# Side chain by side chain: a minibinder against a MurNAc-LAA domain

Our target was a MurNAc-LAA domain-containing protein from Actinomycetes.

Target sequence: MSGKRIIIDPGRGGADHGLITQGPAGPISEGDVLWDLASRLEGRMSAIGMETFLSRPANRSPSDAERAATANAVGADLMISLRCETQASPSANGVASFHFGNSHGSVSTIGRNLADFIQREVVARTGLRDCRTHGRTWDLLRLTRMPTVQVDIGYITNPHDREMLVSTQTRDAIAEGILAAVKRLYLLGKNDRPTGTFTFAELLAHELSVERASRLGGS

Starting binder sequence: MDKEELIKLIDKIEIKVMYMDGDEPKKVKKFIKALEKFLKIVEKSDELSEEKKEKIKELAKKYKEKMTKNPEKFDELLEELIDEIEEVLYE

Structure prediction before any mutation:
């Protein structure tokens, strides 16, 4: 994955902390959960040779237009936005992924494919309700100049989805799944491991084998 | 609430209702309640012209009738309504 520039967009930030709940080590905010998840993804992407960027520092919550402008300024190849949903009804639950698409047939084909891969990986690893993928024209998706996916990873107002989100094991699994989705977009063939079965160690080993084959090509 | 926030609100209502538990008549009933709340927010908007507010109200009335008559077509009718509301908001 050398030469790929990925911007990760953790939602919330700073004073915009979102819902505050109890985690394994005490109180944790929606913003802390999303920042931690972004950090786990960033570490994995960097380990396989991607250049990674964050859309914000820890202490700010930019608008979606500002987050898109940051992605455009760094010249990212992909943007992956990590969000939670909230609803007044505690029964609303599930994960959905969003890519650019409008009602006139304009669609980010790469964004749609990435959203589909991410959605499948997250559902397979978490068991969250599958609310599928959707085309939208939101500022974040419309104003970015590269394929962009927003993942709404469960409803933090739902007790089950919240329990999944505050689990560090689940956040690790989500980060592994998103990495697998990005590799599937660029490198993995149809004979590679099924959705949801790649570990980080296996994704790293696959990257090293790809690098060796490229160097042996020597031309 | 600006138009970006309104678009996100109605889009998120779509997802919540489309993937809730229950049959189509239950989803129609739930959506109509959420749509009425959405229309109150639209009416109070300072960002929308009166023309846009009226177009959205007419779309809502049209699709409430269609969904009530044909609840088995709920998913299709919901997607159509959301697309048309977004088009009005982006005009």
């Amino acid at each position: 994955m050398s030469g790929k520039r990925i911007i990760i967009d953790p939602g919330r930030g700073g004073a915009d902390h979102g819902l505050i709940t109890q985690g394994p080590a005490g109180p944790i905010s929606e913003g802390d959960v999303l920042w931690d998840l972004a950090s786990r993804l960033e570490g994995r992407m960097s380990a396989i040779g991607m250049e990674t960027f964050l859309s914000r520092p820890a202490n700010r919550s930019p608008s979606d237009a500002e987050r898109a402008a940051t992605a455009n300024a760094v010249g990212a190849d992909l943007m992956i936005s990590l969000r939670c949903e909230t609803q007044a009804s505690p029964s609303a639950n599930g994960v959905a992924s969003f890519h650019f698409g409008n009602s006139h047939g304009s669609v980010s084909t790469i964004g749609r494919n990435l959203a589909d891969f991410i959605q499948r990986e997250v559902v397979a690893r978490t068991g969250l309700r599958d609310c599928r993928t959707h085309g939208r024209t939101w500022d974040l998706l419309r104003l970015t100049r590269m394929p962009t996916v927003q993942v709404d990873i469960g409803y933090i107002t739902n007790p089950h989805d919240r329990e999944m989100l505050v689990s560090t094991q689940t956040r690790d699994a989500i980060a592994e799944g998103i990495l697998a989705a990005v590799k599937r977009l660029y490198l993995l063939g149809k004979n590679d491991r099924p959705t949801g079965t790649f570990t980080f160690a296996e994704l790293l080993a696959h990257e090293l084998s790809v690098e060796r084959a490229s160097r042996l090509g020597g031309s | 609430m600006d138009k970006e926030e309104l678009i996100k609100l109605i889009d998120k209502i779509e997802i919540k209702v489309m993937y809730m538990d229950g049959d189509e008549p239950k989803k129609v009933k739930k959506f109509i309640k959420a749509l009425e709340k959405f229309l109150k927010i639209v009416e109070k908007s300072d960002e929308l012209s009166e023309e846009k507010k009226e177009k959205i109200k007419e779309l809502a009335k049209k699709y409430k009738e269609k969904m009530t008559k044909n609840p088995e077509k709920f998913d299709e009718l919901l997607e159509e309504l959301i697309d048309e509301i977004e088009e009005v908001l982006y005009e």

All structures and binding outcomes here were predicted by computation, and none was measured.

## The first helix and its neighbor, the fourth

We began with the starting binder as the current lead. The first replacement, Glu4Tyr, was flagged for a large drop in predicted affinity. On the binder's first helix, Glu4 had rested against the target's Trp138 and Asp139 and hydrogen-bonded to the Asp139 backbone, despite nearby negative charge from Asp64 and Asp139. Tyrosine removed that repulsion, yet the complex could not be modelled reliably. Perhaps the ring was too bulky.

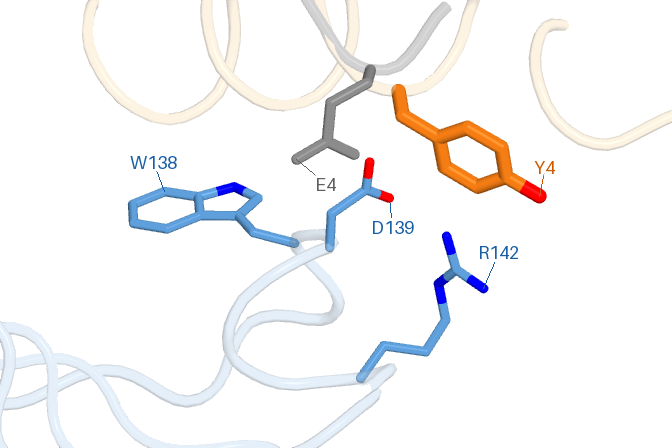
Glu4Tyr, with the old side chain gray, the new one orange, and target Trp138, Asp139 and Arg142 blue. Only one of the repeated predictions is pictured each time, with dashes for its possible hydrogen bonds; the text counts only contacts that most of the models share.

Round two, Lys12Arg + Tyr90Glu, was predicted to be strongly affinity-reducing. Arginine kept the lysine's salt bridge to target Glu85 and added a hydrogen bond to the backbone of target Thr86. On the fourth helix, however, Tyr90 had packed against and hydrogen-bonded to target Thr137, which glutamate hardly reached. That loss was the likelier cause, though the pairing left it unproven.

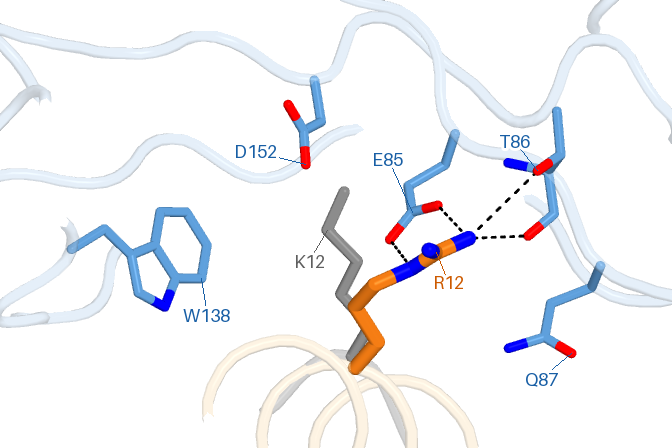
Lys12Arg beside target Glu85, Thr86 and Gln87.

With Ile15Ala + Glu87Tyr, predicted binding weakened greatly. Ile15, on the first helix, had lain against the target's Phe98 and His134, while Glu87, on the fourth, had hydrogen-bonded to its His104. No dependable arrangement emerged. Alanine would cover much less of those rings, but either replacement could have been responsible.

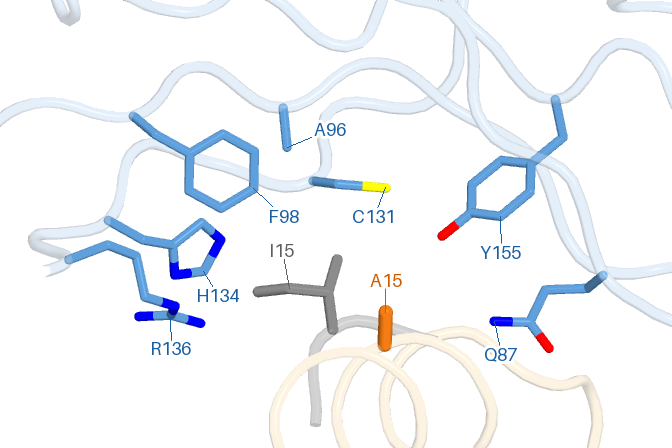
Ile15Ala among target Phe98, His134 and Arg136.

Next it was the turn of Glu86Phe, and computed binding became far worse. This fourth-helix glutamate had only grazed the target's Arg136 and Thr137, so lost contacts explained little. The variant's placement was uncertain, but a hydrophobic ring may have suited those polar neighbors poorly.

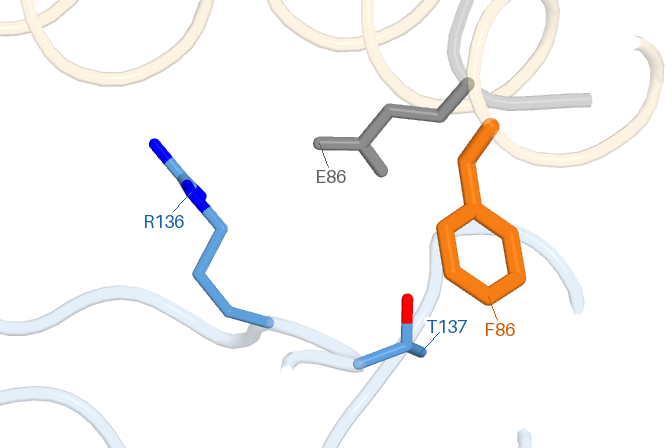
Glu86Phe near target Arg136 and Thr137.

Round five, Ile7Gly, sent predicted affinity sharply down. The isoleucine had merely brushed target Trp138, yet the variant found no convincing binding position. Glycine makes a backbone more flexible, so a plausible cost was a less stable first helix.

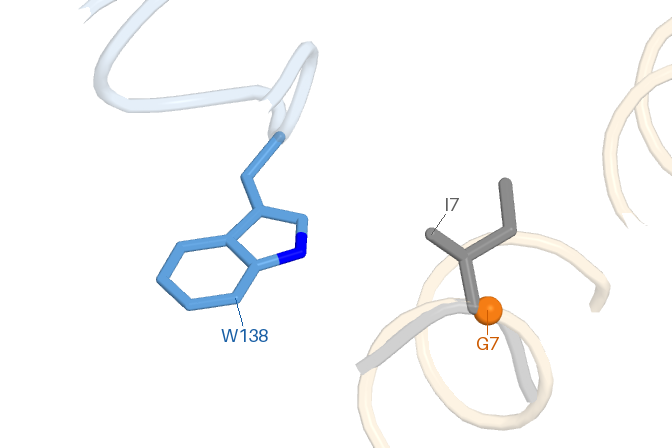
Ile7Gly next to target Trp138.

For Tyr19Trp, the computed verdict was a large loss of affinity. Near the end of the first helix, Tyr19 had nestled against the target's Cys131, Arg132 and His134, its backbone hydrogen-bonded to target Arg129. The new contacts could not be established, though the larger ring may have outgrown that space.

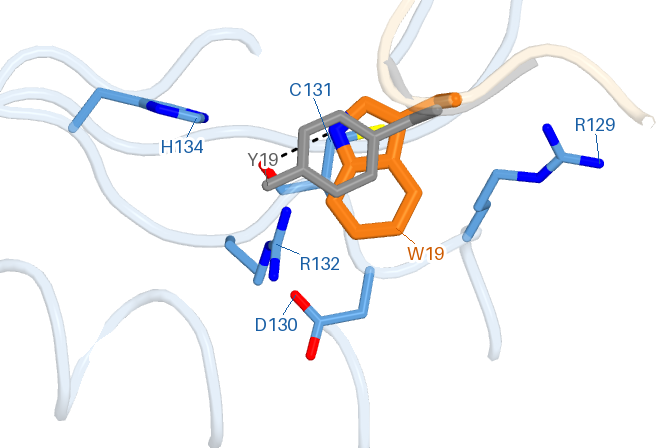
Tyr19Trp among target Arg129, Cys131, Arg132 and His134.

## Around the target's Arg136 and Trp138

With Glu86Leu, modelled binding fell steeply. Glutamate's slight contact with target Arg136 and Thr137 gave way to a complex too uncertain to interpret. Leucine is smaller than phenylalanine and comfortable in helices, which suggested that lost polarity was the shared problem.

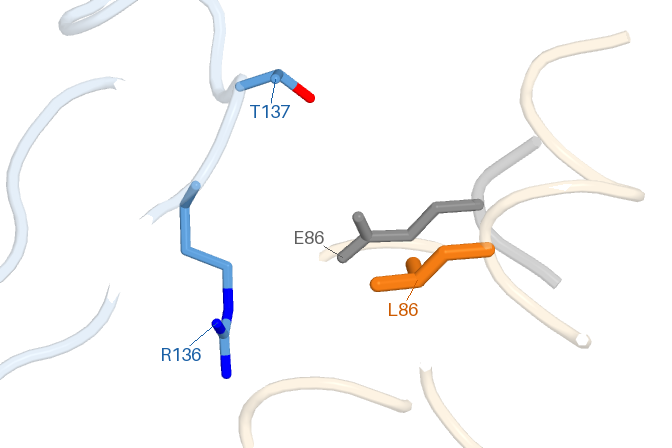
Glu86Leu near target Arg136 and Thr137.

Round eight concerned Asp11Asn + Glu14Tyr, and predicted binding worsened considerably. Both first-helix acids had formed salt bridges with target Arg136, and Asp11 had also hydrogen-bonded to target Trp138. Asparagine hydrogen-bonded to the arginine and only packed against the tryptophan, while tyrosine leaned on the arginine and bonded to target His134. Other contacts came and went, but removing both charges beside Arg136 may have cost more than the new bonds repaid.

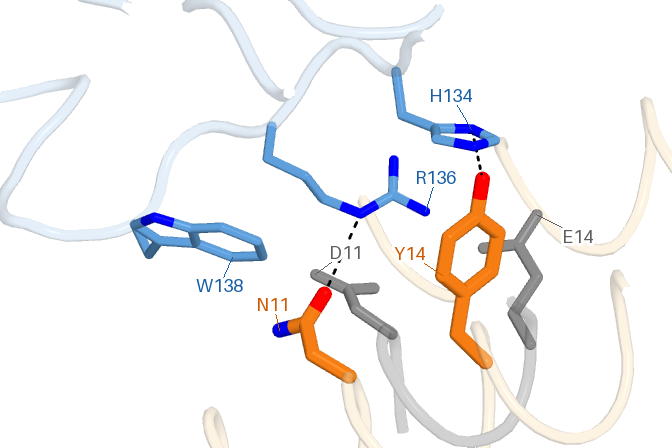
Asp11Asn + Glu14Tyr facing target His134, Arg136 and Trp138.

Glu4Lys was flagged as much lower in predicted affinity. You might have expected otherwise, since lysine turned repulsion from target Asp139 into a salt bridge. But it also gave up the hydrogen bond to that residue's backbone and the packing against target Trp138, and it brought positive charge near target Arg142. With both signs close by, reversing the charge apparently traded one conflict for another.

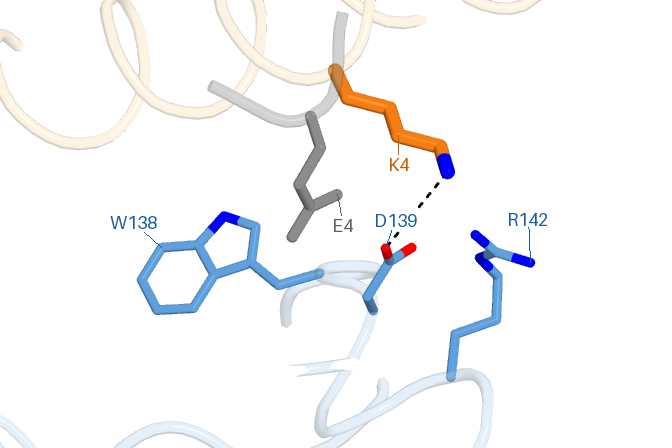
Glu4Lys beside target Trp138, Asp139 and Arg142.

Round ten, Lys12Gly + Tyr19Gln, came out as strongly affinity-reducing in the prediction. It removed the lysine that had paired with target Glu85 and the ring that had covered target Cys131, Arg132 and His134, while putting glycine into a helix. No trustworthy complex resulted, and these possible costs could not be separated.

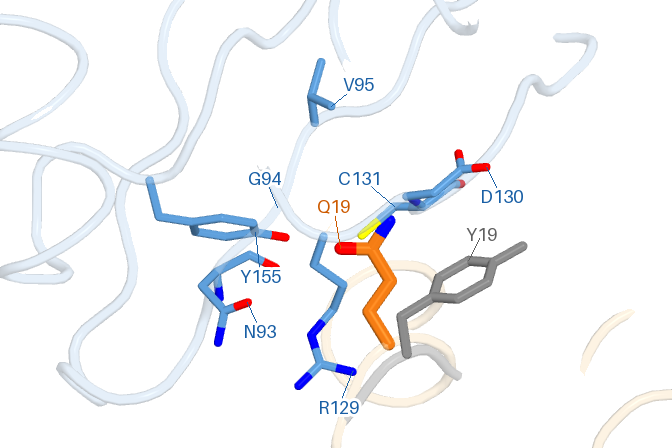
Tyr19Gln, laid onto the earlier design's pose, near target Arg129, Cys131 and Tyr155.

With Asp11Tyr, binding was expected to weaken greatly. The short aspartate had tucked against the target's Arg136 and Trp138, making polar bonds to each. The variant could not be placed with confidence, possibly because those large side chains left no room for a ring.

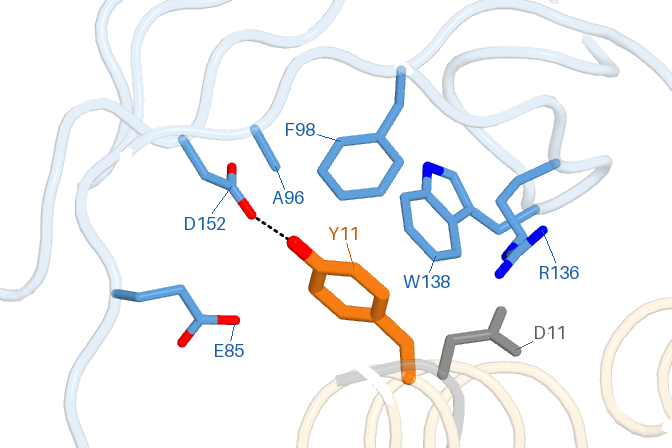
Asp11Tyr among target Phe98, Arg136 and Trp138.

Then came Glu86Gln, for which predicted binding held about level. Where glutamate had skimmed target Arg136 and Thr137, glutamine made no lasting contact. Set beside phenylalanine and leucine, this suggested that the position needed polarity more than charge. The starting binder remained the current lead.

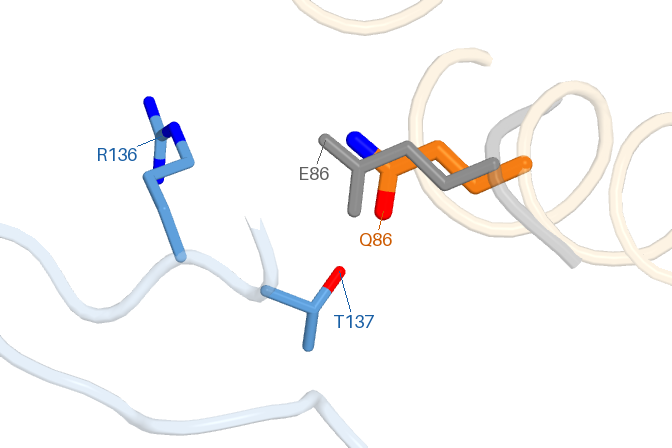
Glu86Gln near target Arg136 and Thr137.

## From the target's Asp139 to its Ser103 loop

Round thirteen, Glu4Asn + Asp75Glu, moved predicted affinity up. Asparagine kept the packing and backbone hydrogen bond at target Asp139 without repelling it or target Asp64. Compact and neutral, it plausibly avoided both tyrosine's bulk and lysine's charge. Position 75, on the binder's fourth helix, showed no persistent contact on either side of this comparison, although its contribution could not be excluded. The pair went forward as the current lead.

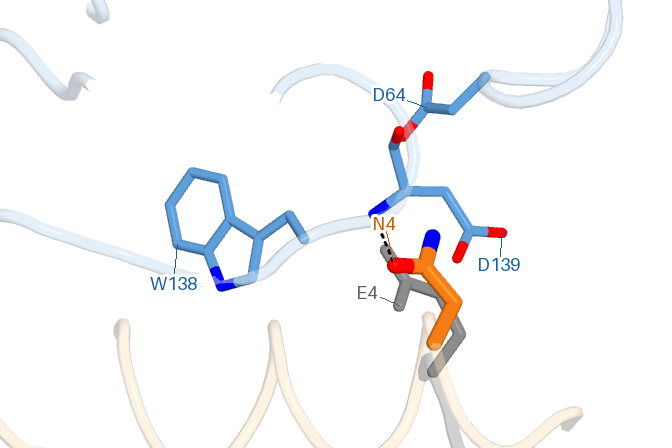
Glu4Asn beside target Asp64, Trp138 and Asp139.

On that background, Asp11Ser was predicted to be affinity-enhancing and joined the current lead. Serine exchanged the salt bridge to target Arg136 for a hydrogen bond and still packed against that arginine and Trp138, though it no longer bonded to the tryptophan. Elsewhere, binder Asn4 gained a hydrogen bond to target Asp64, while binder Lys12 lost its salt bridges. Given the earlier tyrosine and asparagine variants, small size seemed to matter more here than charge, at least with binder Glu14 still available to pair with the arginine.

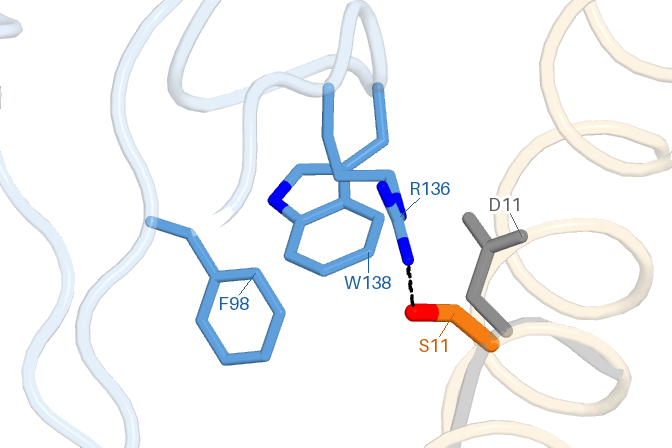
Asp11Ser among target Phe98, Arg136 and Trp138.

With Tyr90Glu, now on its own, modelled binding weakened. In this lead the tyrosine lay against target Arg142, whereas glutamate touched and hydrogen-bonded to target Thr137. Binder Asn4 also lost its bond to target Asp64, and binder Lys3 came near the like charge of Arg142. A new hydrogen bond apparently could not replace the ring's broad surface, and tyrosine stayed.

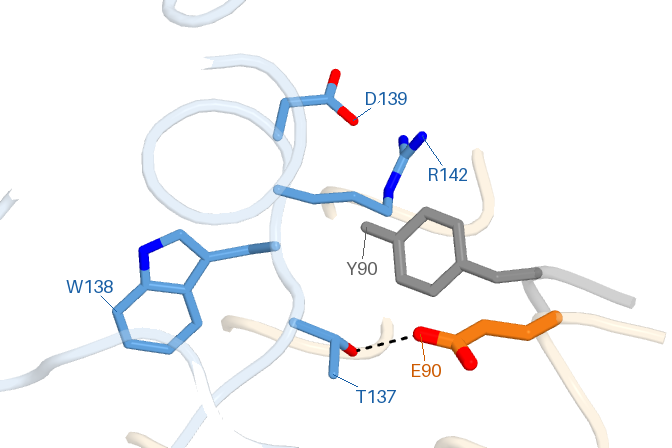
Tyr90Glu near target Thr137, Trp138 and Arg142.

It was Ile7Ala that came next, and predicted binding improved. Isoleucine had packed against target Trp138 in this lead, and alanine scarcely met it. However, binder Glu86 gained a hydrogen bond to that tryptophan, and binder Asp83 settled against target Ser103. Alanine may have made room for the fourth helix while supporting the first, as glycine, tried in the starting binder, probably could not. This became the current lead.

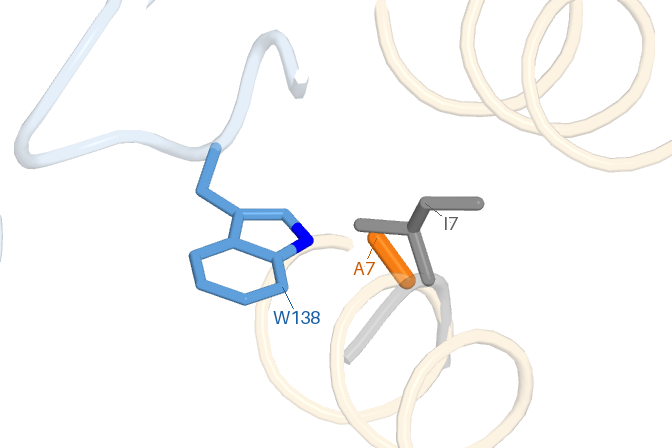
Ile7Ala next to target Trp138.

For Lys8Arg, predicted affinity read essentially flat. Both side chains reached from the first helix to form a salt bridge with target Asp64 and lie along Trp138, close to the target's positive Arg83. Arginine added a hydrogen bond to target Gln150 without evident benefit, so lysine was retained.

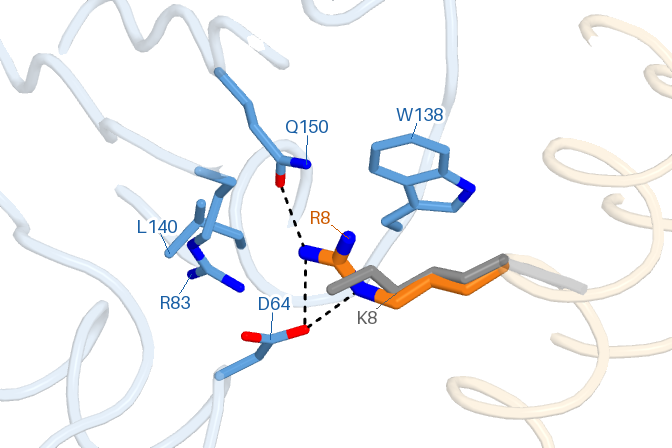
Lys8Arg among target Asp64, Arg83, Trp138 and Gln150.

Round eighteen, Ala7Ile + Asp83Asn, was computed to be affinity-reducing. Isoleucine regained its packing against target Trp138, and binder Glu86 lost its hydrogen bond there, mirroring round sixteen. On the fourth helix, asparagine kept contact with target Asn102 and the Ser103 backbone but lost aspartate's bond to the serine side chain. Either replacement could have contributed, and neither was kept.

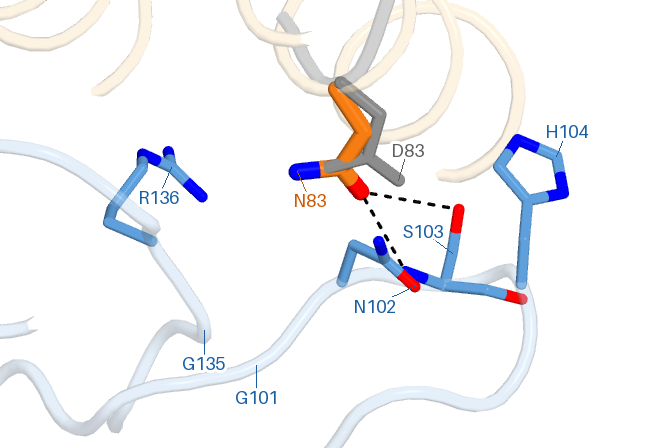
Asp83Asn beside target Asn102, Ser103 and His104.

## The interface as a whole

The best design was therefore that of round sixteen, Glu4Asn + Ile7Ala + Asp11Ser + Asp75Glu. Its interface was confidently modelled, and its predicted binding was far better than the starting binder's.

Final binder sequence: MDKNELAKLISKIEIKVMYMDGDEPKKVKKFIKALEKFLKIVEKSDELSEEKKEKIKELAKKYKEKMTKNPEKFEELLEELIDEIEEVLYE

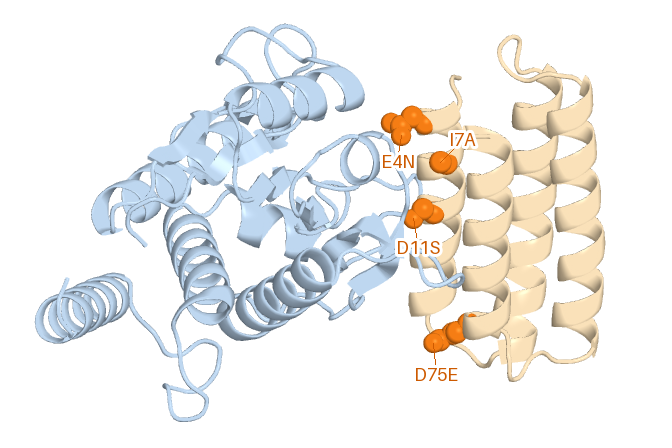
The final complex, with the target pale blue, the binder pale orange, and side chains that differ from the start as orange spheres.

So what did this target want? Along the binder's first helix, the predictions favored compact side chains facing the target's Arg136 to Asp139 stretch: a neutral hydrogen-bonding residue at 4, alanine at 7 and serine at 11. Binder Ile15 and Tyr19 supplied hydrophobic and aromatic packing around target His134. Charges were matched, with binder Lys8, Glu14 and the loop residue Asp21 meeting target Asp64, Arg136 and Arg129, respectively.

On the fourth helix, the predictions favored a polar residue at 86 and tyrosine at 90, both near target Thr137 and Trp138, with Asp83 holding the target's Ser103 loop. In the final model, binder Glu75 and Glu79 also formed salt bridges with target Arg132 and Arg136, though neither was tested alone.

The predictions argued against large rings at binder positions 4 and 11, lysine at 4, glycine at 7, tryptophan at 19, hydrophobic residues at 86 and glutamate at 90.